The binder covers a patch of a bacterial DUF2642 domain-containing protein where a helix runs into a tyrosine-bearing loop, beside strands that mix hydrophobic residues with lysine, arginine and glutamate.

Target sequence: MDVSKALEVLRPLYGRDNIEIVTLDGRRVRGLIRSLKTTQALNRPSVKIERANGEIVKIAFDSIAEIIDHNVDPSR

Starting antibody Fv: VH: QITLKESGPTLVKPTQTLTLTCTVSGFSLDEQGIHWIRQPPGKALEWLGVIYSYGNPKYNAAFMSRLTITKDNSKNQVVLTMNNMDPVDTATYYCARSTELQVALDYWGQGTLVTVSS VL: DIQMTQSPSSLSASVGDRVTITCKASQDVDNDLAWYQQKPGKAPKLLIYDATKRATGVPDRFSGSGYGTDFTFTISSLQPEDIATYFCQQDLGTSSTFGQGTKLEIK

Co-folded model of the target and the binder:
Amino acid sequence: MDVSKALEVLRPLYGRDNIEIVTLDGRRVRGLIRSLKTTQALNRPSVKIERANGEIVKIAFDSIAEIIDHNVDPSR
Amino acid sequence: QITLKESGPTLVKPTQTLTLTCTVSGFSLDEQGIHWIRQPPGKALEWLGVIYSYGNPKYNAAFMSRLTITKDNSKNQVVLTMNNMDPVDTATYYCARSTELQVALDYWGQGTLVTVSS
Amino acid sequence: DIQMTQSPSSLSASVGDRVTITCKASQDVDNDLAWYQQKPGKAPKLLIYDATKRATGVPDRFSGSGYGTDFTFTISSLQPEDIATYFCQQDLGTSSTFGQGTKLEIK
Repeated sequence: MDVSKALEVLRPLYGRDNIEIVTLDGRRVRGLIRSLKTTQALNRPSVKIERANGEIVKIAFDSIAEIIDHNVDPSR
Repeated sequence: QITLKESGPTLVKPTQTLTLTCTVSGFSLDEQGIHWIRQPPGKALEWLGVIYSYGNPKYNAAFMSRLTITKDNSKNQVVLTMNNMDPVDTATYYCARSTELQVALDYWGQGTLVTVSS
Repeated sequence: DIQMTQSPSSLSASVGDRVTITCKASQDVDNDLAWYQQKPGKAPKLLIYDATKRATGVPDRFSGSGYGTDFTFTISSLQPEDIATYFCQQDLGTSSTFGQGTKLEIK
């Protein structure tokens, strides 16, 4: 997903739980949108997701295939 | 103009429950998280917890057994409740705002000193 | 929890001096690192966020650098109004944590 599109979708989801990120390689990460990083000296723009167990997972925006808000669309 | 202001009692007896209110203006609690931080006299800042824009709280593990953070978006208020106060809990208590992009605390209240003594 | 270790604990410098303060994180925090200024009797003021970016209205003599575990805060030319305690903060871990502070004094 390009940086502009990822920001448009993710910014309003800051602090929202039950968000699932599906990566281009098929990983699925579900949790709370903890932070967005758009300026990185050494890394690509990314989102940090806090899983229910407290683990923080970093996903680059360009690795994202889909963002699912299970609060709005629980059928997915 | 973005403002945060802490209000509540300044003197609490040991074992009593502290209740502090953060009243905010110039932004929406629907869009921003509110953190609580305390500073014992002459000591470092200590993070207590946050309530995120969707109303989900997160607590410092050291305090989570006696700490509750709630909010009422329509009143522009965030409420800290801390049970079983002890003299070591004497501190200046701050509320502060986080942003969605960097999780930094860009606006702080003036703070309120809470003294816990007999 | 991620511990933040600040160095030095106190510092005395002259007006016009370059001042450097460091923070070390016990674990990798990427650039989830902020720097604050706190003057006596006042709330902290955000100076630097994302390790390197100046907050709105912060003079360009204040700068930050680093990534991962080692972070540096610099005042390029110390001014009399810069007397304060400076703190770093990380917000990647389960709990946010602050450094213990660096008290800066003018000679």

All structures and binding effects here come from computer models of the complex, not from experiments. Binder residues are marked HC (heavy chain) or LC (light chain), and unmarked residues are the target's. Numbering is sequential along each chain, with no antibody scheme. Each mutant is made from, and compared with, the best design so far, called the parent.

The first mutant combines HC Y54->P, HC L101->G and LC D91->G. In the parent, HC Y54 hydrogen bonds to the P12 backbone and lies against L13, G15 and R16. HC L101 touches R11 and L36, and LC D91 makes a salt bridge and a backbone hydrogen bond with R34. The result is a large predicted loss. The model cannot place this binder reliably, so there are no new contacts to read. Stripping three contacting side chains at once is probably too much.

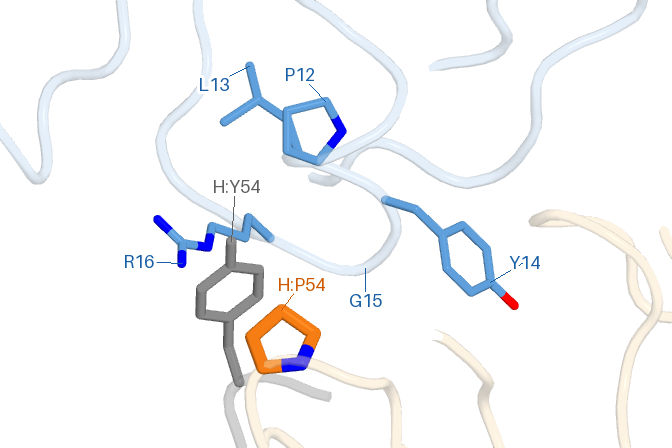
HC Y54->P beside target P12 to R16, with the old side chain gray, the new one orange and target residues blue. Dashes in these pictures mark polar contacts in a single prediction; the discussion ignores those that don't recur across predictions.

Next come HC S53->I and LC G93->A. The serine hydrogen bonds to the Y14 backbone, and the glycine backbone to R34. Predicted binding is about unchanged, so the parent stays. Both bonds disappear, but LC T94 gains one to E50 and HC K58 no longer sits near the like-charged R34, which may compensate.

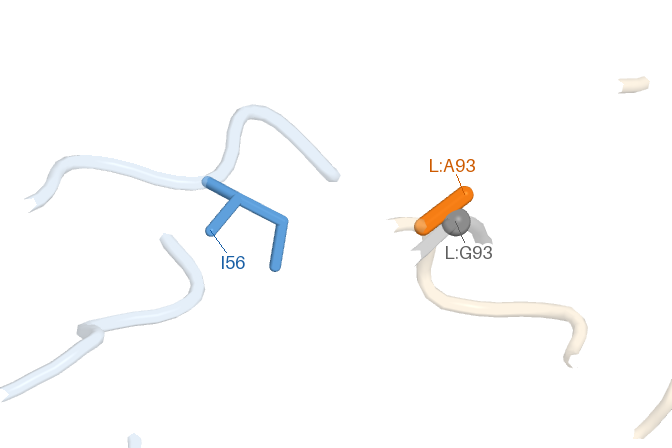
LC G93->A near target I56.

The third mutant carries HC G33->A, HC K58->R and HC E100->F. HC G33 only grazes Y14, HC K58 pairs with E50 but lies close to R34, and HC E100 rests on R11 and Y14, forming a salt bridge with R11. The combination is computed to be favorable and becomes the parent. HC F100 nestles among L10, R11, Y14 and L36, HC A33 meets Y14, and HC R58 bridges both D17 and E50. An aromatic ring probably suits that largely nonpolar site better than a carboxylate, and arginine's broad charged group can span two acids. No single change can be given the credit.

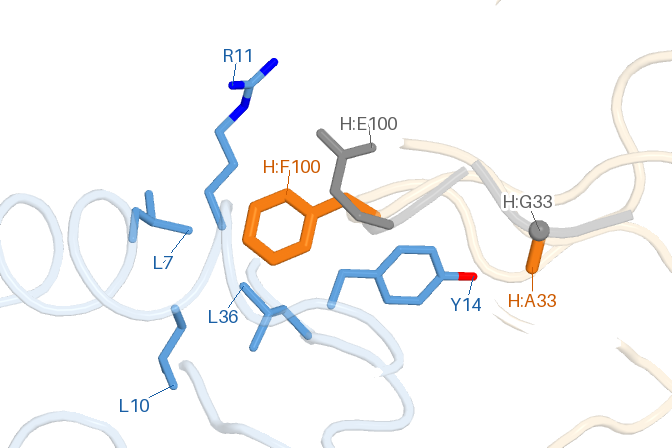
HC E100->F and HC G33->A with target L7, L10, R11, Y14 and L36.

HC A33->P, HC L101->F and LC N31->S alter residues that contact Y14, L36 and K37, respectively. This mutant ranks about level with the parent and is set aside. The proline and serine keep those contacts, while HC F101 also reaches L7 and T38. Losing the HC Y52 contact with Y14 and the HC Y54 contact with G15 may offset the extra packing.

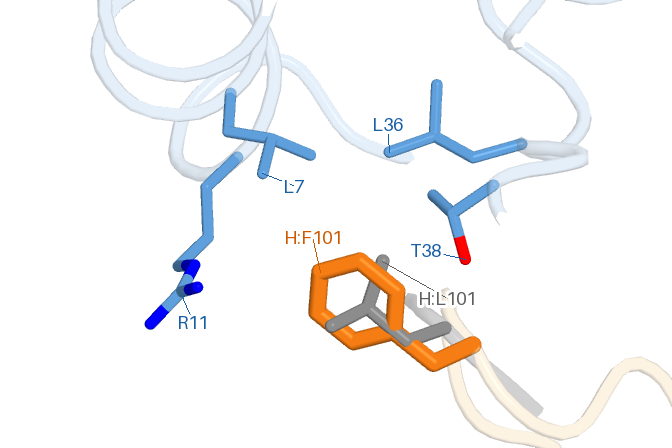
HC L101->F among target L7, R11, L36 and T38.

HC Y54->G is paired with LC K53->N. The tyrosine bonds to the P12 backbone and covers L13 through R16, while the lysine leans on T39. The changes are computed to be roughly neutral and are not kept. LC N53 has no lasting contact, but HC G54 forms a backbone-to-backbone hydrogen bond with G15, and LC D30 gains a salt bridge to K48. These may make up for the missing ring.

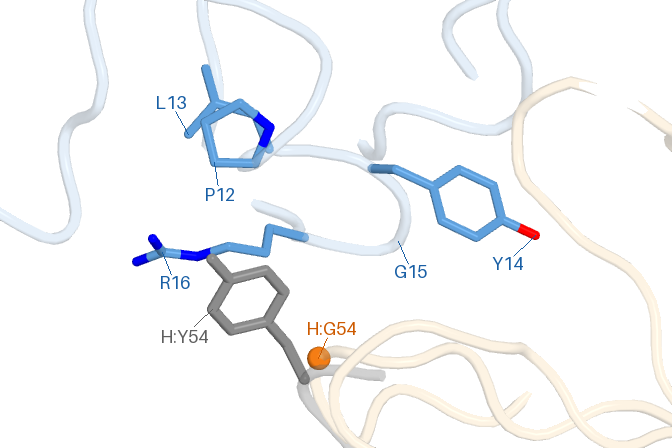
HC Y54->G along the target stretch from P12 to R16.

Another mutant has HC Y54->W, HC R58->K and LC T94->N. Besides the tyrosine on P12 to R16, this replaces the arginine bridging D17 and E50 and a threonine that hydrogen bonds with R34 and G54. It is a poorer predicted binder. Tryptophan still bonds to the target backbone, but HC K58 loses D17 and again approaches R34, and LC N94 merely rests on G54. The weakened polar network is a plausible cause.

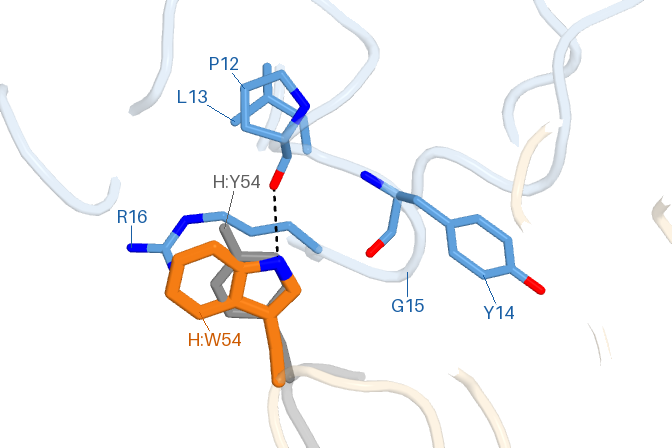
HC Y54->W facing target P12, L13, Y14, G15 and R16.

Now take HC Y54->L, HC F100->Y and LC N31->D. The parent's tyrosine spans P12 to R16, its phenylalanine contacts L10, R11, Y14 and L36, and its asparagine bonds to K37. This set ranks worse. Although LC D31 forms salt bridges with K37 and K58, HC L54 retains only R16, and HC Y100 loses L10 while gaining a backbone bond to L36. Lost packing may outweigh the new polar contacts, and a hydroxyl may fit poorly near the target's leucines.

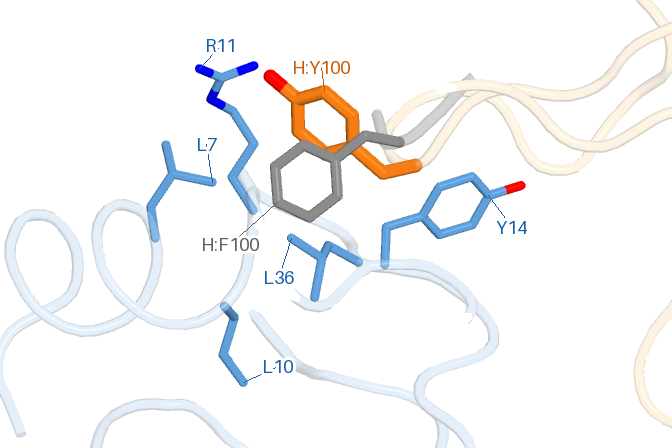
HC F100->Y with target L7, L10, R11, Y14 and L36.

LC G93->R and LC T94->R change two CDR-L3 residues whose backbones bond to R34, with the threonine also bonding to G54. There is no clear predicted gain or loss, and the parent stands. LC R93 keeps its backbone bond, and LC R94 pairs with E50 and bonds to the A52 backbone. Meanwhile HC Y54 and HC N56 lose some packing, possibly cancelling the benefit.

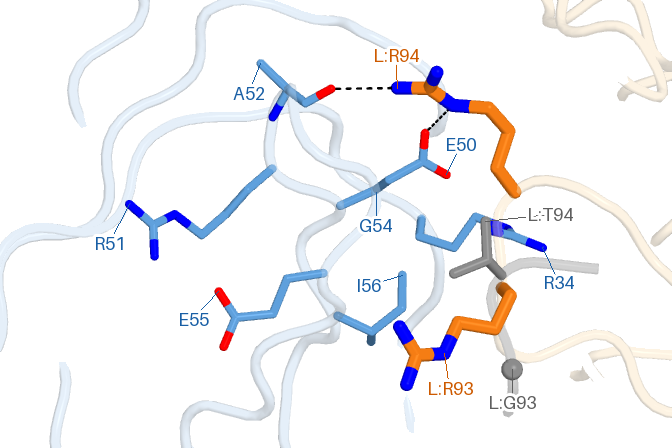
LC T94->R and LC G93->R near target R34, E50, A52 and G54.

The ninth mutant combines HC A33->G, HC Y52->W and HC Q102->N. The alanine touches Y14, the tyrosine lies on Y14, G15 and L32, and the glutamine has no persistent partner. Binding is expected to be much the same, so nothing carries forward. HC W52 keeps the tyrosine's contacts and adds R34, but LC G93 and LC T94 lose their bonds to that arginine, and HC G33 hardly reaches Y14. It looks like an even trade.

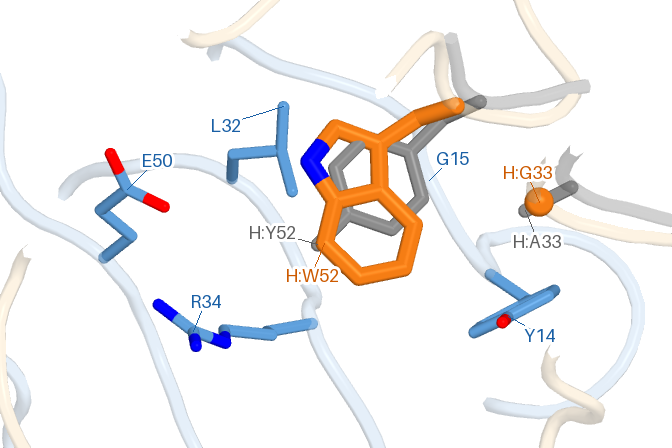
HC Y52->W and HC A33->G with target Y14, G15, L32, R34 and E50.

HC S53->G, HC Y54->G and LC N31->D replace the serine bonded to Y14, the tyrosine along P12 to R16 and the asparagine bonded to K37. The mutant ranks alongside the parent, which is retained. HC G53 bonds to R16 through its backbone, HC G54 makes little contact, and LC D31 pairs with K37 and bonds to N43. The tyrosine again seems dispensable when glycine replaces it, though accompanying changes could mask a cost.

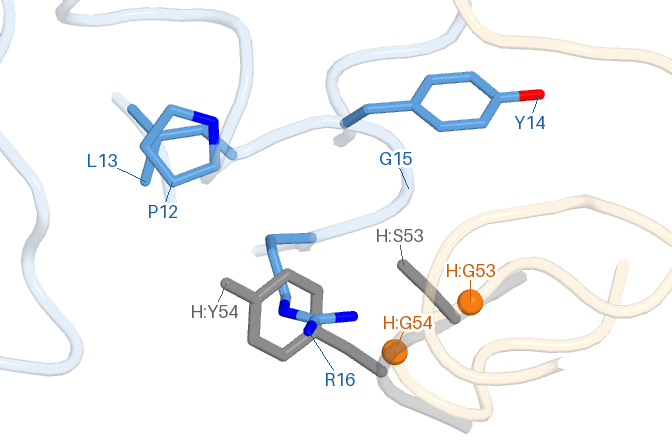
HC Y54->G and HC S53->G beside target P12 to R16.

Next are HC S98->M, HC V103->L and LC D30->E. HC S98 hydrogen bonds to Y14, HC V103 skims S35 to K37, and LC D30 pairs with K58. Together they are computed to be unfavorable. Leucine sits more firmly on S35 and K37, and glutamate keeps the salt bridge, but methionine loses the bond to Y14. HC F100 also loses L10 and HC L101 loses L36, suggesting that the added bulk unsettles CDR-H3.

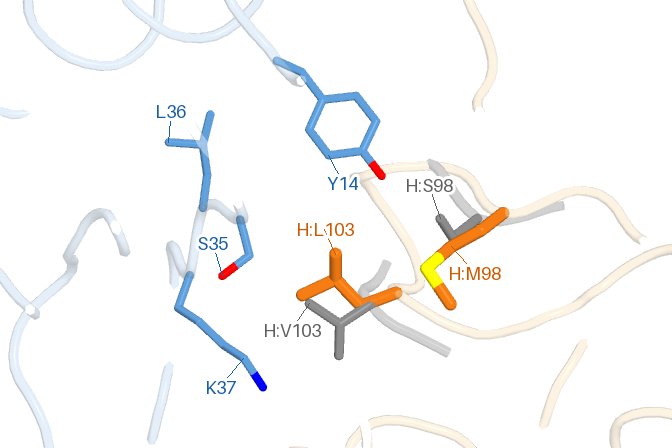
HC V103->L and HC S98->M with target Y14, S35, L36 and K37.

HC Y54->I and LC D91->E alter the tyrosine covering P12 to R16 and the aspartate paired with R34. This mutant is expected to be a weaker binder. Isoleucine holds only G15 and R16, and neighboring HC S53 loses its bond to Y14. LC E91 scarcely contacts R34 despite keeping the charge, so that salt bridge may depend on side-chain length.

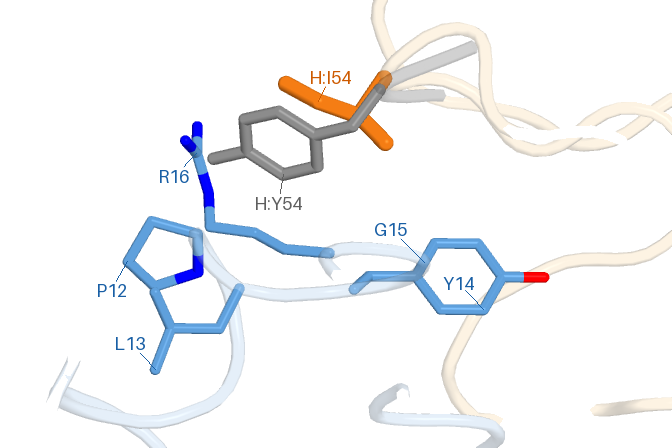
HC Y54->I next to target P12 to R16.

LC D50->P comes with LC L92->D. The aspartate has a salt bridge to K37 and a hydrogen bond to T39, while the leucine only brushes R34, K48 and I56. The pair gives a predicted gain and becomes the parent. LC D92 bridges K48 and K58, and an acid plausibly suits two lysines better than a loosely placed leucine does. LC P50 makes only glancing contact with T38 and Q40, but LC N31 gains a bond to the T38 backbone and HC F100 reaches I33, so the proline may help indirectly.

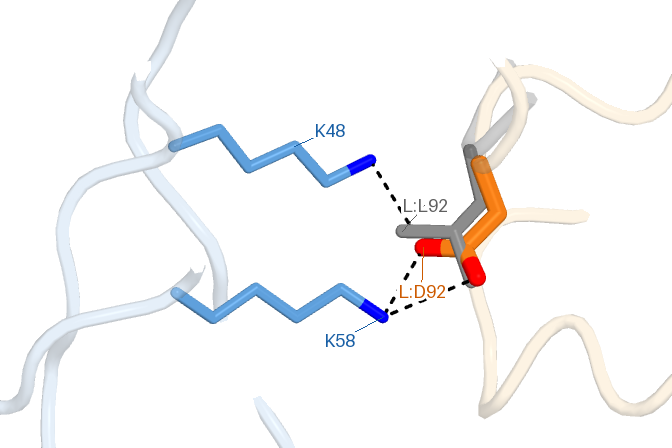
LC L92->D with target K48 and K58.

HC E31->W and HC T99->M enlarge two residues at the fringe of Y14. The mutant ranks worse. Neither new side chain engages Y14 any further, so their own contacts do not explain the result. The effect may be indirect: HC L101 gains contacts, but HC A33 loses Y14 and HC F100 loses L10 and I33.

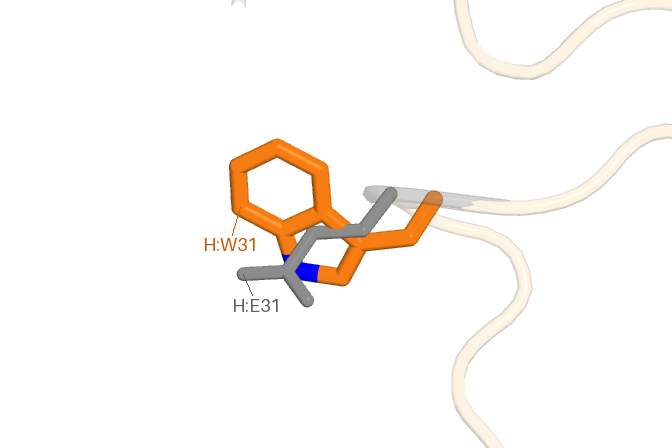
HC E31->W, with no target residue close enough to be drawn.

Then come HC N56->T and LC P50->D. The asparagine bonds to the G15 backbone and rests on L32, while the proline lightly touches T38 and Q40. The outcome is a predicted loss. LC D50 recovers its K37 salt bridge, but HC T56 keeps only L32, and HC F100 loses L10, I33 and S35. Either the missing G15 bond or removal of the proline could be responsible.

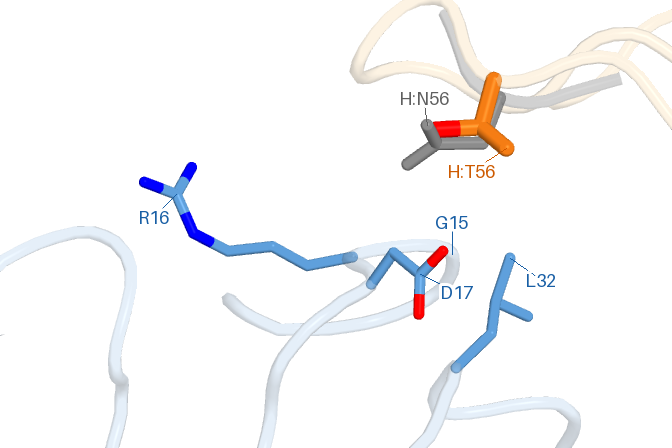
HC N56->T near target G15, R16, D17 and L32.

Another mutant combines HC N56->D, HC S98->W and HC T99->I. The asparagine contacts G15 and L32, the serine bonds to Y14, and the threonine just grazes Y14. It is a far poorer predicted binder, with no reliable bound arrangement. Aspartate cannot donate asparagine's hydrogen bond, and tryptophan may crowd Y14, but these are inferences from chemistry alone.

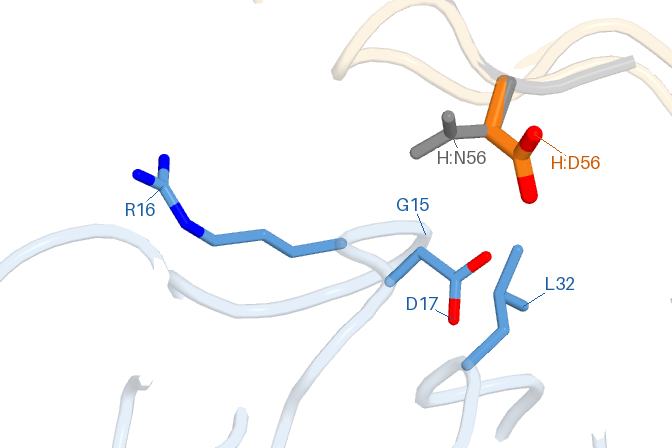
HC N56->D, overlaid on the parent's pose, with target G15, R16, D17 and L32.

The best design overall is the thirteenth mutant, carrying HC G33->A, HC K58->R, HC E100->F, LC D50->P and LC L92->D. It is a far better predicted binder than the start, although confidence in its modelled interface is only moderate.

Final sequence: VH: QITLKESGPTLVKPTQTLTLTCTVSGFSLDEQAIHWIRQPPGKALEWLGVIYSYGNPRYNAAFMSRLTITKDNSKNQVVLTMNNMDPVDTATYYCARSTFLQVALDYWGQGTLVTVSS VL: DIQMTQSPSSLSASVGDRVTITCKASQDVDNDLAWYQQKPGKAPKLLIYPATKRATGVPDRFSGSGYGTDFTFTISSLQPEDIATYFCQQDDGTSSTFGQGTKLEIK

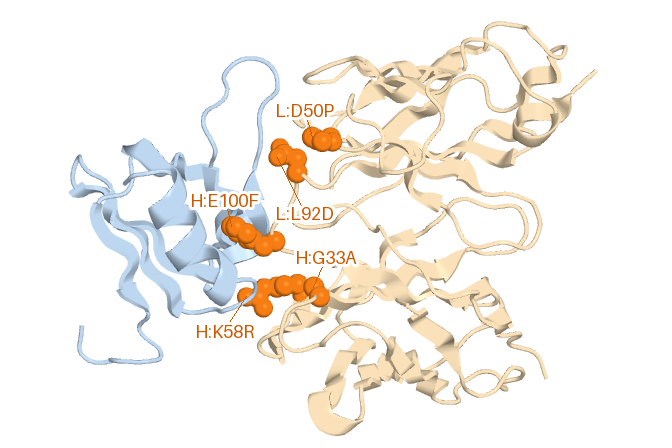
The final complex, with the target pale blue, the binder pale orange and side chains that differ from the start as orange spheres.

For this target, the predictions favor a heavy chain that surrounds Y14 and the nonpolar surface beside it. That means phenylalanine at HC 100 against L10, Y14, I33 and L36, a hydrophobic residue at HC 101, an aromatic at HC 52 and a compact residue at HC 33. Small polar side chains, HC S98 and HC N56, supply hydrogen bonds to Y14 and G15. Elsewhere the predictions favor matched charges: arginine at HC 58 for D17 and E50, and aspartates at LC 30, LC 32, LC 91 and LC 92 for R34, K37, K48 and K58. Proline at LC 50 fits this arrangement despite giving up a salt bridge.

The predictions argue against bulk at HC 98 or HC 99, replacing HC N56 or LC D91, and changes that loosen the packing of HC F100. At HC 54, tyrosine or glycine is the safer choice, as proline, tryptophan, leucine and isoleucine appear only in poorer predicted binders. Every mutant carries several changes, so each of these position-by-position preferences remains an inference.